# A nanobody against a galactitol transporter subunit, substitution by substitution

A phenylalanine on a helix was the only aromatic residue in the patch this nanobody faced. The rest of the site included a glycine-rich loop, a short threonine-alanine-glutamine loop and a helix bearing two isoleucines. The target was subunit IIB of a PTS galactitol transporter. All structures and outcomes here were computed, and none was tested experimentally.

Target sequence: MNTEKNRKKKILCSCGTGIASCSFISSEIEKLLAENGVDAEIIKCRMSDINDYCRKVDLIISTAQLPPSIDKTKISGIPFITGNNLEETKEEILKFFGK

Starting nanobody: DVQLVESGGGLVQPGGSLRLSCAASGDFINILLAGWYRQAPGKQRELVATIYIRGYTEYADSVKGRFTISRDNAKNTVYLQMNSLRPEDTAVYYCNAGVQISPEYMAEYWGQGTLVTVSS

A model of the two together, with the target as the first chain:
């Protein structure tokens, strides 16, 4: 079995505002992962830094539209702020991790 | 497009009150979060207060108990009620907002600022 498939995955949480929405969203994601036994690292960045970080992560959760050149799996962070479609979003994140 | 316009700044004596307004206009779904930053001459811009669409708020320690952030969704307006003002509150106050422009994304907008001067 290839052990590289079991490496710790990384999530990039990116925010489009100067307000601390990334901290709120990342805290909610950490809680979701812990409740479901998922071991992943969460990295936060501003949208101005997205091109530097995108190659270093496995999943992007973002509240802002990403540049079209970004070729990564991405999930909108908006449901964490609004509460709308939040359970569907949580399921999508967990599915990425095989849960 | 979306614009944020601040108003309500002015000159006030120490101990006085002001209410800042930030009105959003343009083509958008909702204001998901908004906040106030301030910048005094020679200083870095600092976060003052944040409000989320679901009602969560956060405040800088320096303003807790004196400032209250609120929103009126019908008017697409965010307010900062500033009480017990001190000379150190003197700054240009900037509105900042995460405005939902599509079901999946929001964009960041800044106002041009409104001056608050607290002086005898």
């Amino acid at each position: 079995m290839n052990t590289e498939k079991n490496r710790k995955k990384k999530i990039l949480c990116s925010c489009g505002t100067g307000i601390a929405s990334c901290s709120f969203i990342s805290s909610e994601i950490e809680k979701l992962l812990a409740e479901n036994g998922v071991d992943a690292e969460i990295i936060k960045c501003r949208m101005s830094d997205i091109n530097d970080y995108c190659r270093k992560v496995d999943l992007i959760i973002s509240t802002a539209q990403l540049p079209p050149s970004i070729d990564k799996t991405k999930i909108s962070g908006i449901p964490f702020i609004t509460g709308n479609n939040l359970e569907e979003t949580k399921e999508e994140i967990l599915k990425f991790f095989g849960k | 497009d979306v614009q944020l316009v601040e108003s309500g700044g002015g000159l006030v004596q120490p101990g006085g009150s002001l209410r800042l307004s930030c009105a959003a206009s343009g083509d958008f779904i909702n204001i998901l979060l908004a906040g106030w930053y301030r910048q005094a001459p020679g200083k870095q811009r600092e976060l003052v207060a944040t409000i989320y669409i679901r009602g969560y708020t956060e405040y800088a320690d320096s303003v807790k108990g004196r400032f209250t952030i609120s929103r009126d969704n019908a008017k697409n307006t965010v307010y900062l009620q500033m009480n017990s003002l001190r000379p150190e509150d003197t700054a240009v106050y900037y509105c900042n907002a995460g405005v939902q422009i599509s079901p999946e994304y929001m964009a960041e907008y800044w106002g041009q600022g409104t001056l608050v001067t607290v002086s005898s």

Numbering runs sequentially along each chain and follows no antibody scheme. Initially, the binder's CDR1 loop touched target Ser21, Ile78 and Thr82, while CDR2 spanned target Phe24 and Ile81. CDR3 reached the target's Gly16 and Thr63 loops and the strand residue Ser76. Each step altered the running best, and only predicted improvements were carried forward.

## Step 1: E108T

Following E108T, the binder was predicted to hold the target about as tightly as the starting design. In CDR3, Glu108 had rested against target Gly16 and Thr17 and hydrogen-bonded to the Gly18 backbone. The shorter threonine kept the packing without the bond, which suggested that the bond contributed little.

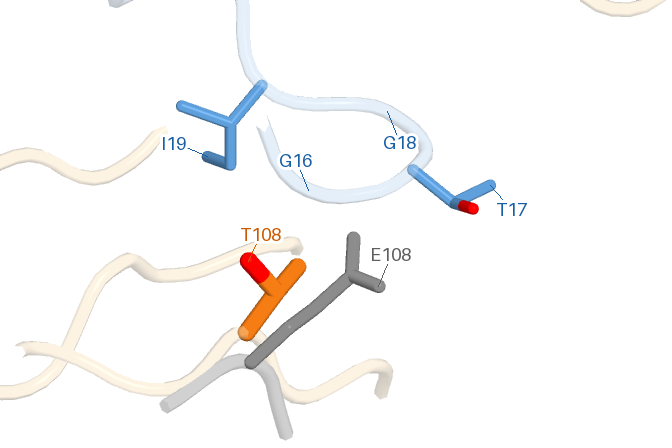
E108T beside target Gly16, Thr17 and Gly18, with the old side chain gray, the new one orange and the target's residues blue. Throughout, dashed lines are the polar contacts of just the one model drawn; the description keeps to bonds found in a majority of the models.

## Step 2: G35M+M106N

The G35M+M106N variant was modelled as a far worse binder than the running best. In CDR3, Met106 had nestled against target Thr63, Ile78 and Ile81, whereas asparagine retained only the backbone hydrogen bond to Thr63. Binder Leu32 and Glu108 also lost contacts. A polar amide probably suited the isoleucines poorly, although Met35 in CDR1, which made no lasting target contact, might have crowded the nanobody itself.

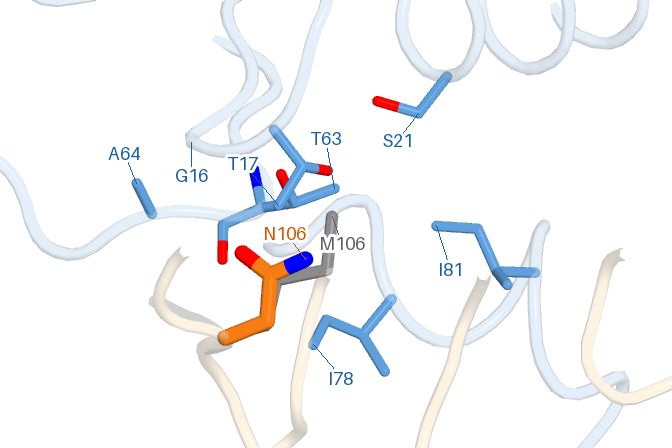
M106N with target Thr63, Ile78 and Ile81.

## Step 3: Y52E+Y105R

With Y52E+Y105R introduced, binding was expected to weaken sharply. Tyr52 in CDR2 had lain against target Ser21 and Phe24 and hydrogen-bonded to the Ala20 and Ser21 backbone. Tyr105 in CDR3 had covered target Ala64 and Gln65. The variant could not be placed reliably, plausibly because charged side chains were poor replacements for those rings, but neither substitution could be blamed individually.

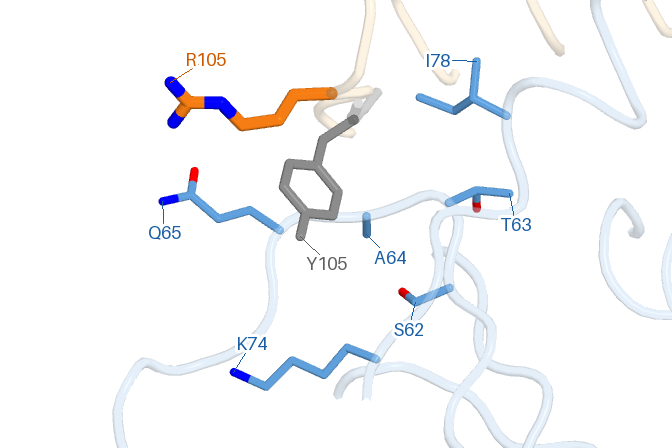
Y105R near target Thr63, Ala64 and Gln65.

## Step 4: T50S+N96S

For T50S+N96S, the predicted call was no real change in binding. Neither position 50 in CDR2 nor 96 in CDR3 touched the target consistently, before or after. Binder Glu108 lost its bond to target Gly18, again without apparent cost.

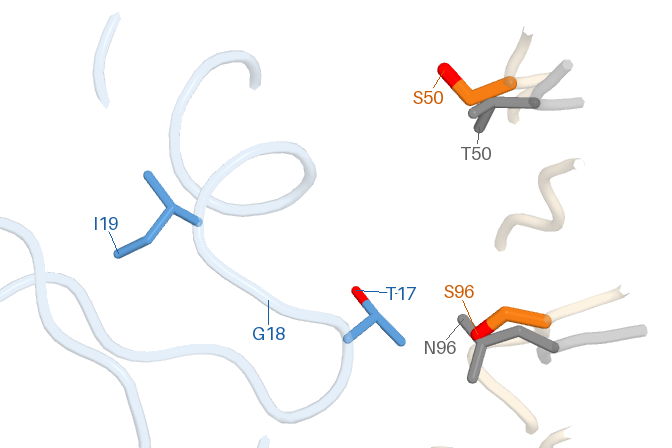
T50S and N96S with target Thr17, Gly18 and Ile19.

## Step 5: Y105W

After Y105W, predicted binding was about as tight as that of the running best. The larger ring kept tyrosine's contacts with target Ala64 and Gln65 and spread onto Ser62, Thr63 and Ser76, while binder Tyr52 lost its bond to target Ala20. Touching more residues brought no net benefit.

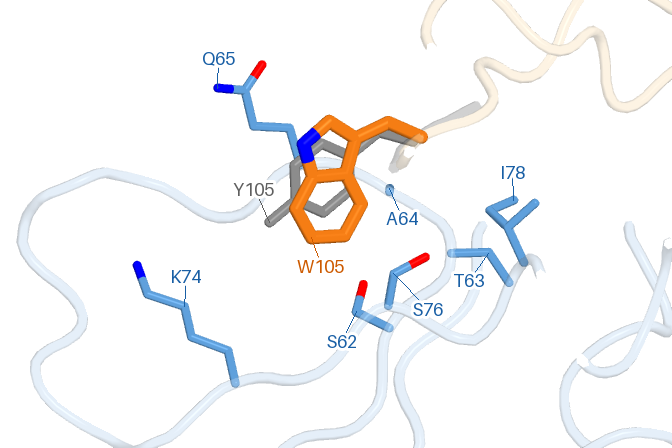
Y105W among target Ser62, Thr63, Ala64, Gln65 and Ser76.

## Step 6: Y52F+Y56R

The Y52F+Y56R variant was computed to be a better binder, and it became the running best. In CDR2, Phe52 gave up tyrosine's hydrogen bonds but stayed against target Ser21 and Phe24. Binder Arg56 leaned on that same Phe24, as Tyr56 had. Burying a hydroxyl costs it its contact with water, so a plain ring may have suited position 52 better, though this step did not separate the substitutions.

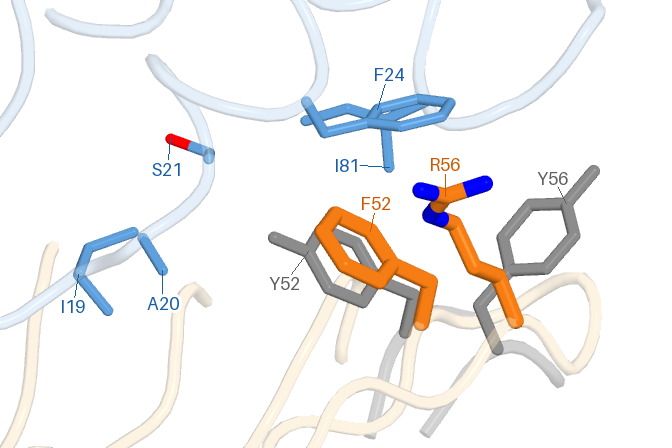
Y52F and Y56R around target Ala20, Ser21 and Phe24.

## Step 7: E104D

With E104D in the binder, binding was expected to stay about the same. This CDR3 position hydrogen-bonded to target Ser76 through its own backbone, so shortening the side chain left the bond intact. Aspartate also rested against that serine, to no evident advantage.

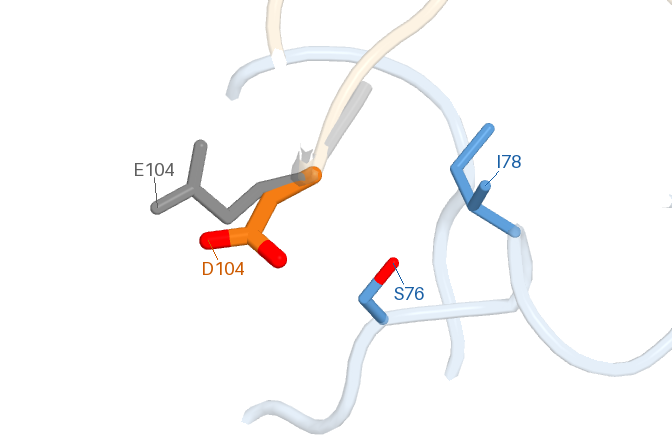
E104D beside target Ser76 and Ile78.

## Step 8: I101K+E104D

The prediction for I101K+E104D was enhanced binding, and both substitutions were carried forward. Binder Asp104 kept the bond to target Ser76, and binder Thr50 now met target Ala20. Since E104D alone had been neutral, the gain seemed to require Lys101. That CDR3 position had no stable target contact in either form, so the contacts offered no direct explanation.

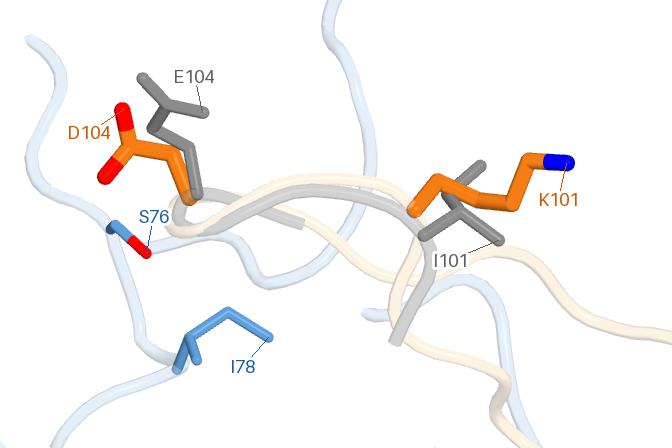
I101K and E104D with target Ser76 and Ile78.

## Step 9: R54K+D104S

Following R54K+D104S, the modelled grip roughly matched that of the running best. In CDR2, lysine preserved arginine's charge and its contact with target Thr82, while binder Ser104 maintained the bond to target Ser76. Binder Leu33, Tyr37 and Glu108 gained contacts around target Gly18 and Ile19, and binder Thr50 left target Ala20.

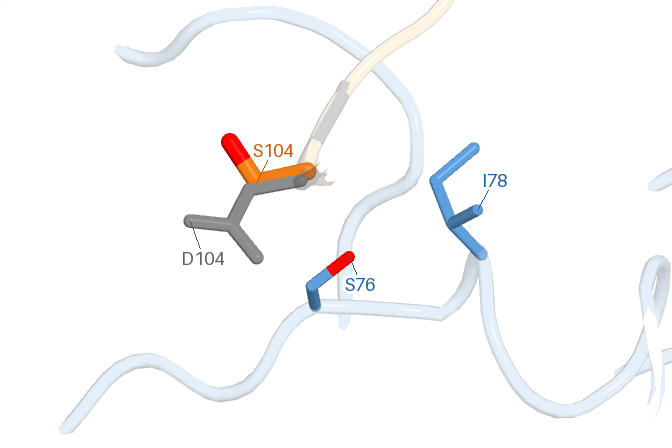
D104S next to target Ser76 and Ile78.

## Step 10: R56Y+D104E

The R56Y+D104E variant was predicted to be about as good a binder as the running best. Both positions returned to their starting residues and kept their respective contacts with target Phe24 and Ser76, while binder Leu32 reached target Ile81. This neutral reversal pointed to Y52F and I101K as the likelier sources of the earlier gains. The running best retained Arg56 and Asp104.

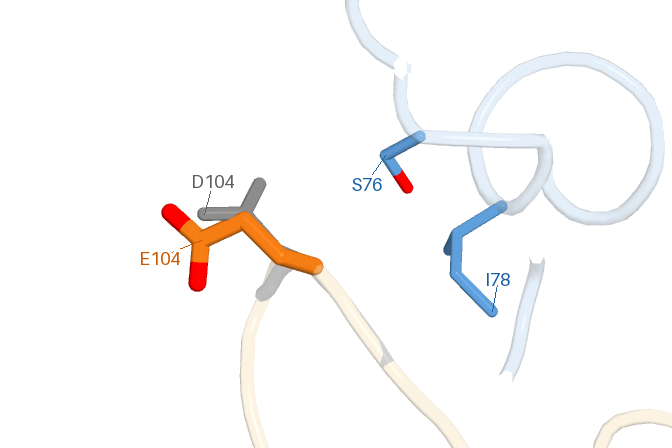
D104E alongside target Ser76 and Ile78.

## Step 11: D104T

When D104T was introduced, computed binding stayed roughly level. Threonine held the backbone bond to target Ser76 and also sat against that residue. A negative charge appeared unnecessary at this position.

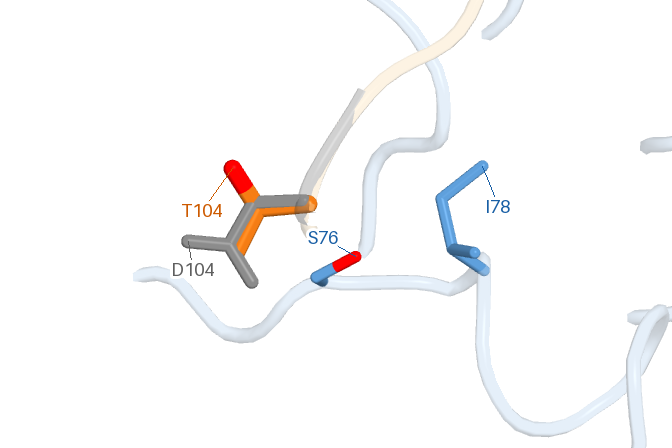
D104T near target Ser76 and Ile78.

## Step 12: R56K+M106L

For R56K+M106L, the predicted call was reduced binding. Binder Lys56 still touched target Phe24. Leu106 kept methionine's contacts with target Thr63 and Ile78 but missed Ile81, and binder Thr50 and Phe52 lost target Ala20 and Ser21, respectively. Branched leucine may have lacked methionine's reach, although a cost from the lysine could not be excluded.

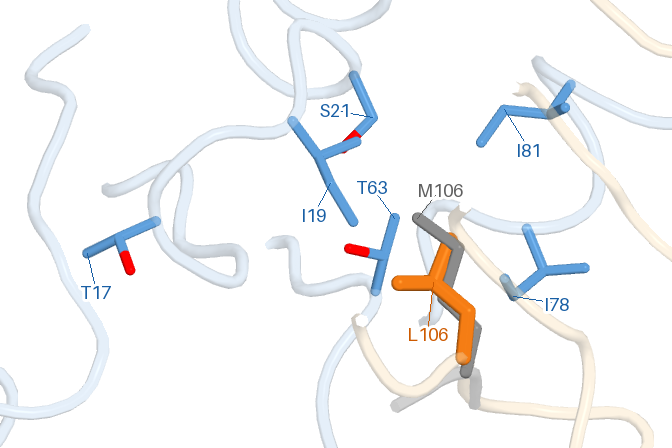
M106L facing target Thr63, Ile78 and Ile81.

## Step 13: G98K+Y105P

Following G98K+Y105P, the binder was predicted to hold the target far less tightly. In CDR3, Lys98 grazed target Gly18 and Ser21, where glycine had made no regular contact. Pro105 traded tyrosine's packing for glancing contacts with target Thr63, Gln65 and Ile78. Binder Asp104 lost its bond to target Ser76, and binder Leu32 left target Ile78. Proline may have distorted the loop, lysine may have crowded it, or both.

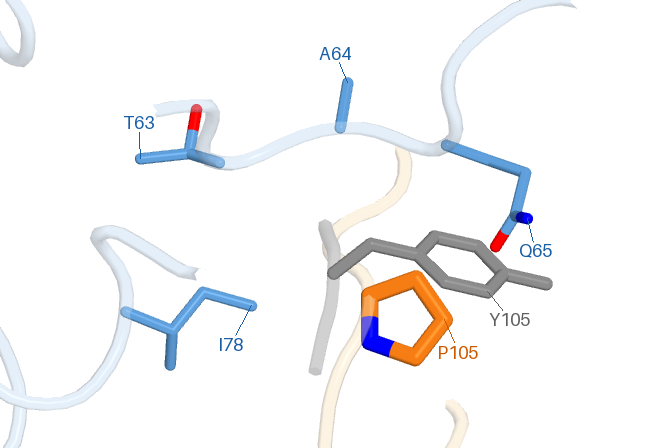
Y105P with target Thr63, Ala64, Gln65 and Ile78.

## Step 14: I53V+D104I

The I53V+D104I variant was modelled as binding about as well as the running best. The smaller Val53 in CDR2 still reached target Ile81, and even a hydrophobic residue at binder position 104 kept the bond to target Ser76. Contacts gained at target Gly18 and Ile19 may have offset those lost at Ala20 and Ser21.

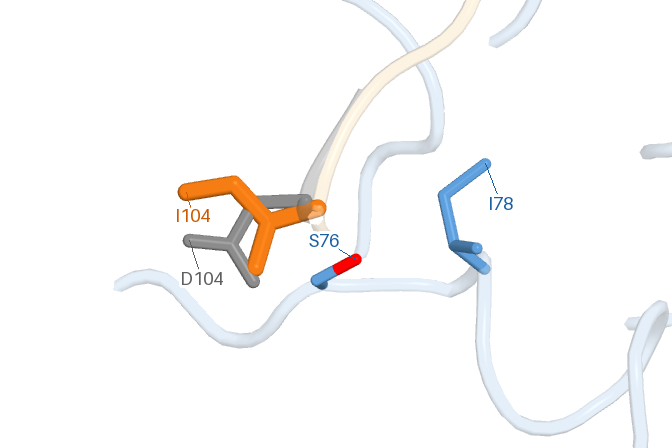
D104I beside target Ser76 and Ile78.

## Step 15: E108T

With E108T introduced into the current running best, binding was expected to remain much the same. This time threonine exchanged glutamate's contacts with target Gly16, Thr17 and Gly18 for packing against Ile19. The target's glycine-rich loop seemed to accept either arrangement.

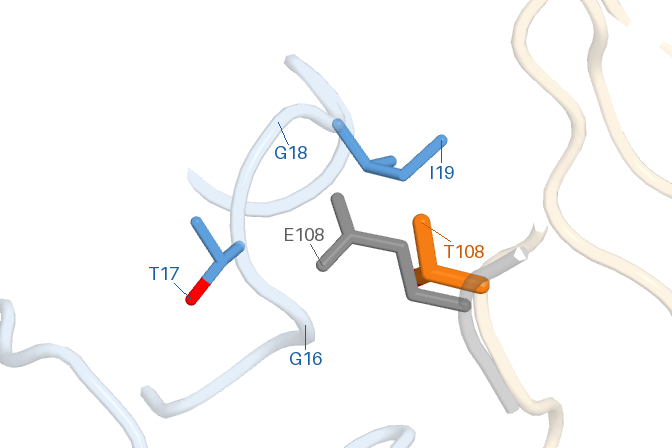
E108T along the target loop from Gly16 to Ile19.

## Step 16: R54D+G98Y

The prediction for R54D+G98Y was greatly reduced binding. Binder Arg54 had rested on target Thr82, and Gly98 had made no lasting contact. No dependable complex emerged for the variant, so its contacts could not be read. The charge reversal might have hurt, but both variants that enlarged binder Gly98 fared badly, hinting at limited room there. Neither tested that position alone.

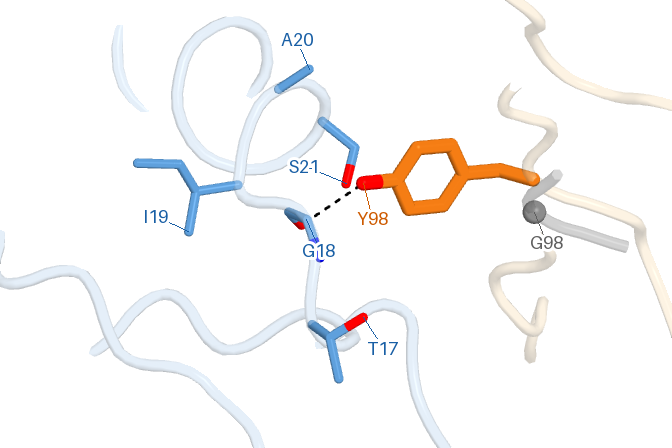
G98Y with target residues Thr17 through Ser21.

## Step 17: L32F+M106A

After L32F+M106A, the computed hold on the target was weaker. In CDR1, Leu32 had touched target Ile78 and Thr82, whereas phenylalanine met Thr17, Thr63, Ile78 and Ile81. Binder Ala106 kept only its backbone bond to target Thr63. Binder Phe52 also left target Ser21, and binder Asp104 lost its bond to target Ser76. The new ring took over methionine's partners but apparently could not compensate.

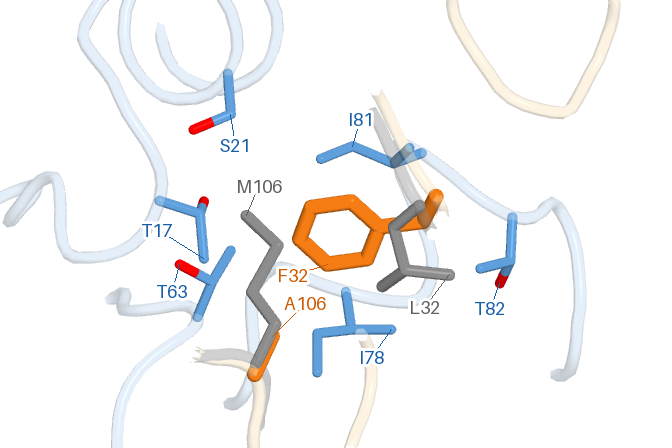
L32F and M106A among target Thr63, Ile78, Ile81 and Thr82.

## Step 18: Q100P

The Q100P variant was predicted to be a better binder and became the running best. In CDR3, Gln100 had only brushed target Ile78, and proline made no persistent contact. Elsewhere, binder Leu33 met target Ala20, while framework residues Tyr37 and Leu47 engaged target Ile19, by a hydrogen bond to its backbone and by packing, respectively. Binder Phe52 left target Ser21, and binder Glu108 left target Thr17. Proline restricts the backbone, so it may have favored a loop shape that seated the nanobody better.

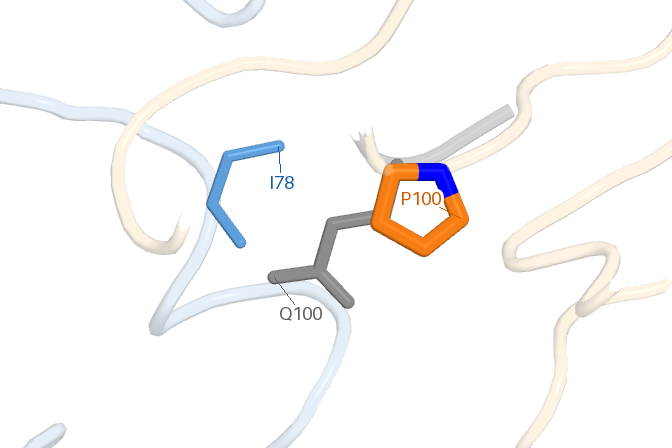
Q100P near target Ile78.

## Step 19: P103Y+D104Y

With P103Y+D104Y introduced, binding was expected to weaken. In CDR3, Pro103 had skimmed target Ser76 and Ile78, whereas tyrosine hydrogen-bonded to target Asn85. Binder Tyr104 preserved aspartate's bond and packing with target Ser76. Binder Glu108 gained a bond to the target's Thr17 backbone, but binder Leu47 lost target Ile19. Losing proline's stiffness or adding adjacent bulky rings may have outweighed the new bonds.

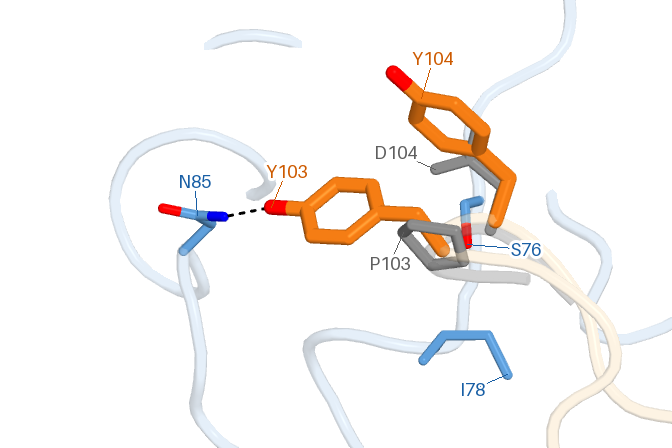
P103Y and D104Y with target Ser76, Ile78 and Asn85.

## The overall best design

The best design came from step 18 and carried Y52F+Y56R+Q100P+I101K+E104D. It was predicted to bind far better than the starting nanobody, with a confidently modelled interface.

Final sequence: DVQLVESGGGLVQPGGSLRLSCAASGDFINILLAGWYRQAPGKQRELVATIFIRGRTEYADSVKGRFTISRDNAKNTVYLQMNSLRPEDTAVYYCNAGVPKSPDYMAEYWGQGTLVTVSS

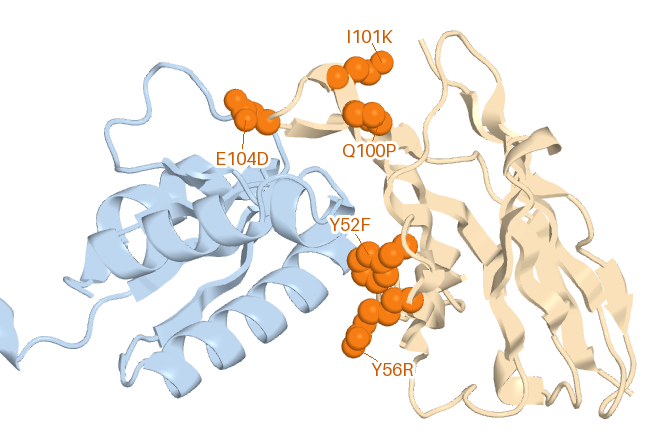
The whole final complex, with the target pale blue, the binder pale orange and the side chains that differ from the start as orange spheres.

## What this target wants from a binder

The predictions favored a long, flexible, hydrophobic side chain at binder position 106. Methionine reached target Thr63, Ile78 and Ile81, with binder Leu32 and Ile53 sharing those isoleucines. Variants with asparagine, leucine or alanine at 106 all fared worse, though each carried another substitution.

They also favored rings at binder positions 52 and 105: phenylalanine against target Phe24, and tyrosine or tryptophan over target Ala64 and Gln65. Binder position 56 accepted arginine or tyrosine. Position 104 held target Ser76 through its backbone and tolerated glutamate, aspartate, serine, threonine and isoleucine, while position 108 accepted glutamate or threonine beside the glycine-rich loop. Proline at 100 and, probably, lysine at 101 improved predicted binding without any sustained target contact of their own.

On the less certain evidence of paired substitutions, the predictions argued against enlarging binder Gly98, making position 54 acidic, putting charges at 52 and 105, placing proline at 105, or filling 103 and 104 with tyrosines. Extra hydrogen bonds were no guarantee of a gain. The favored designs kept their hydrophobic packing together with the CDR3 backbone bonds to target Thr63 and Ser76.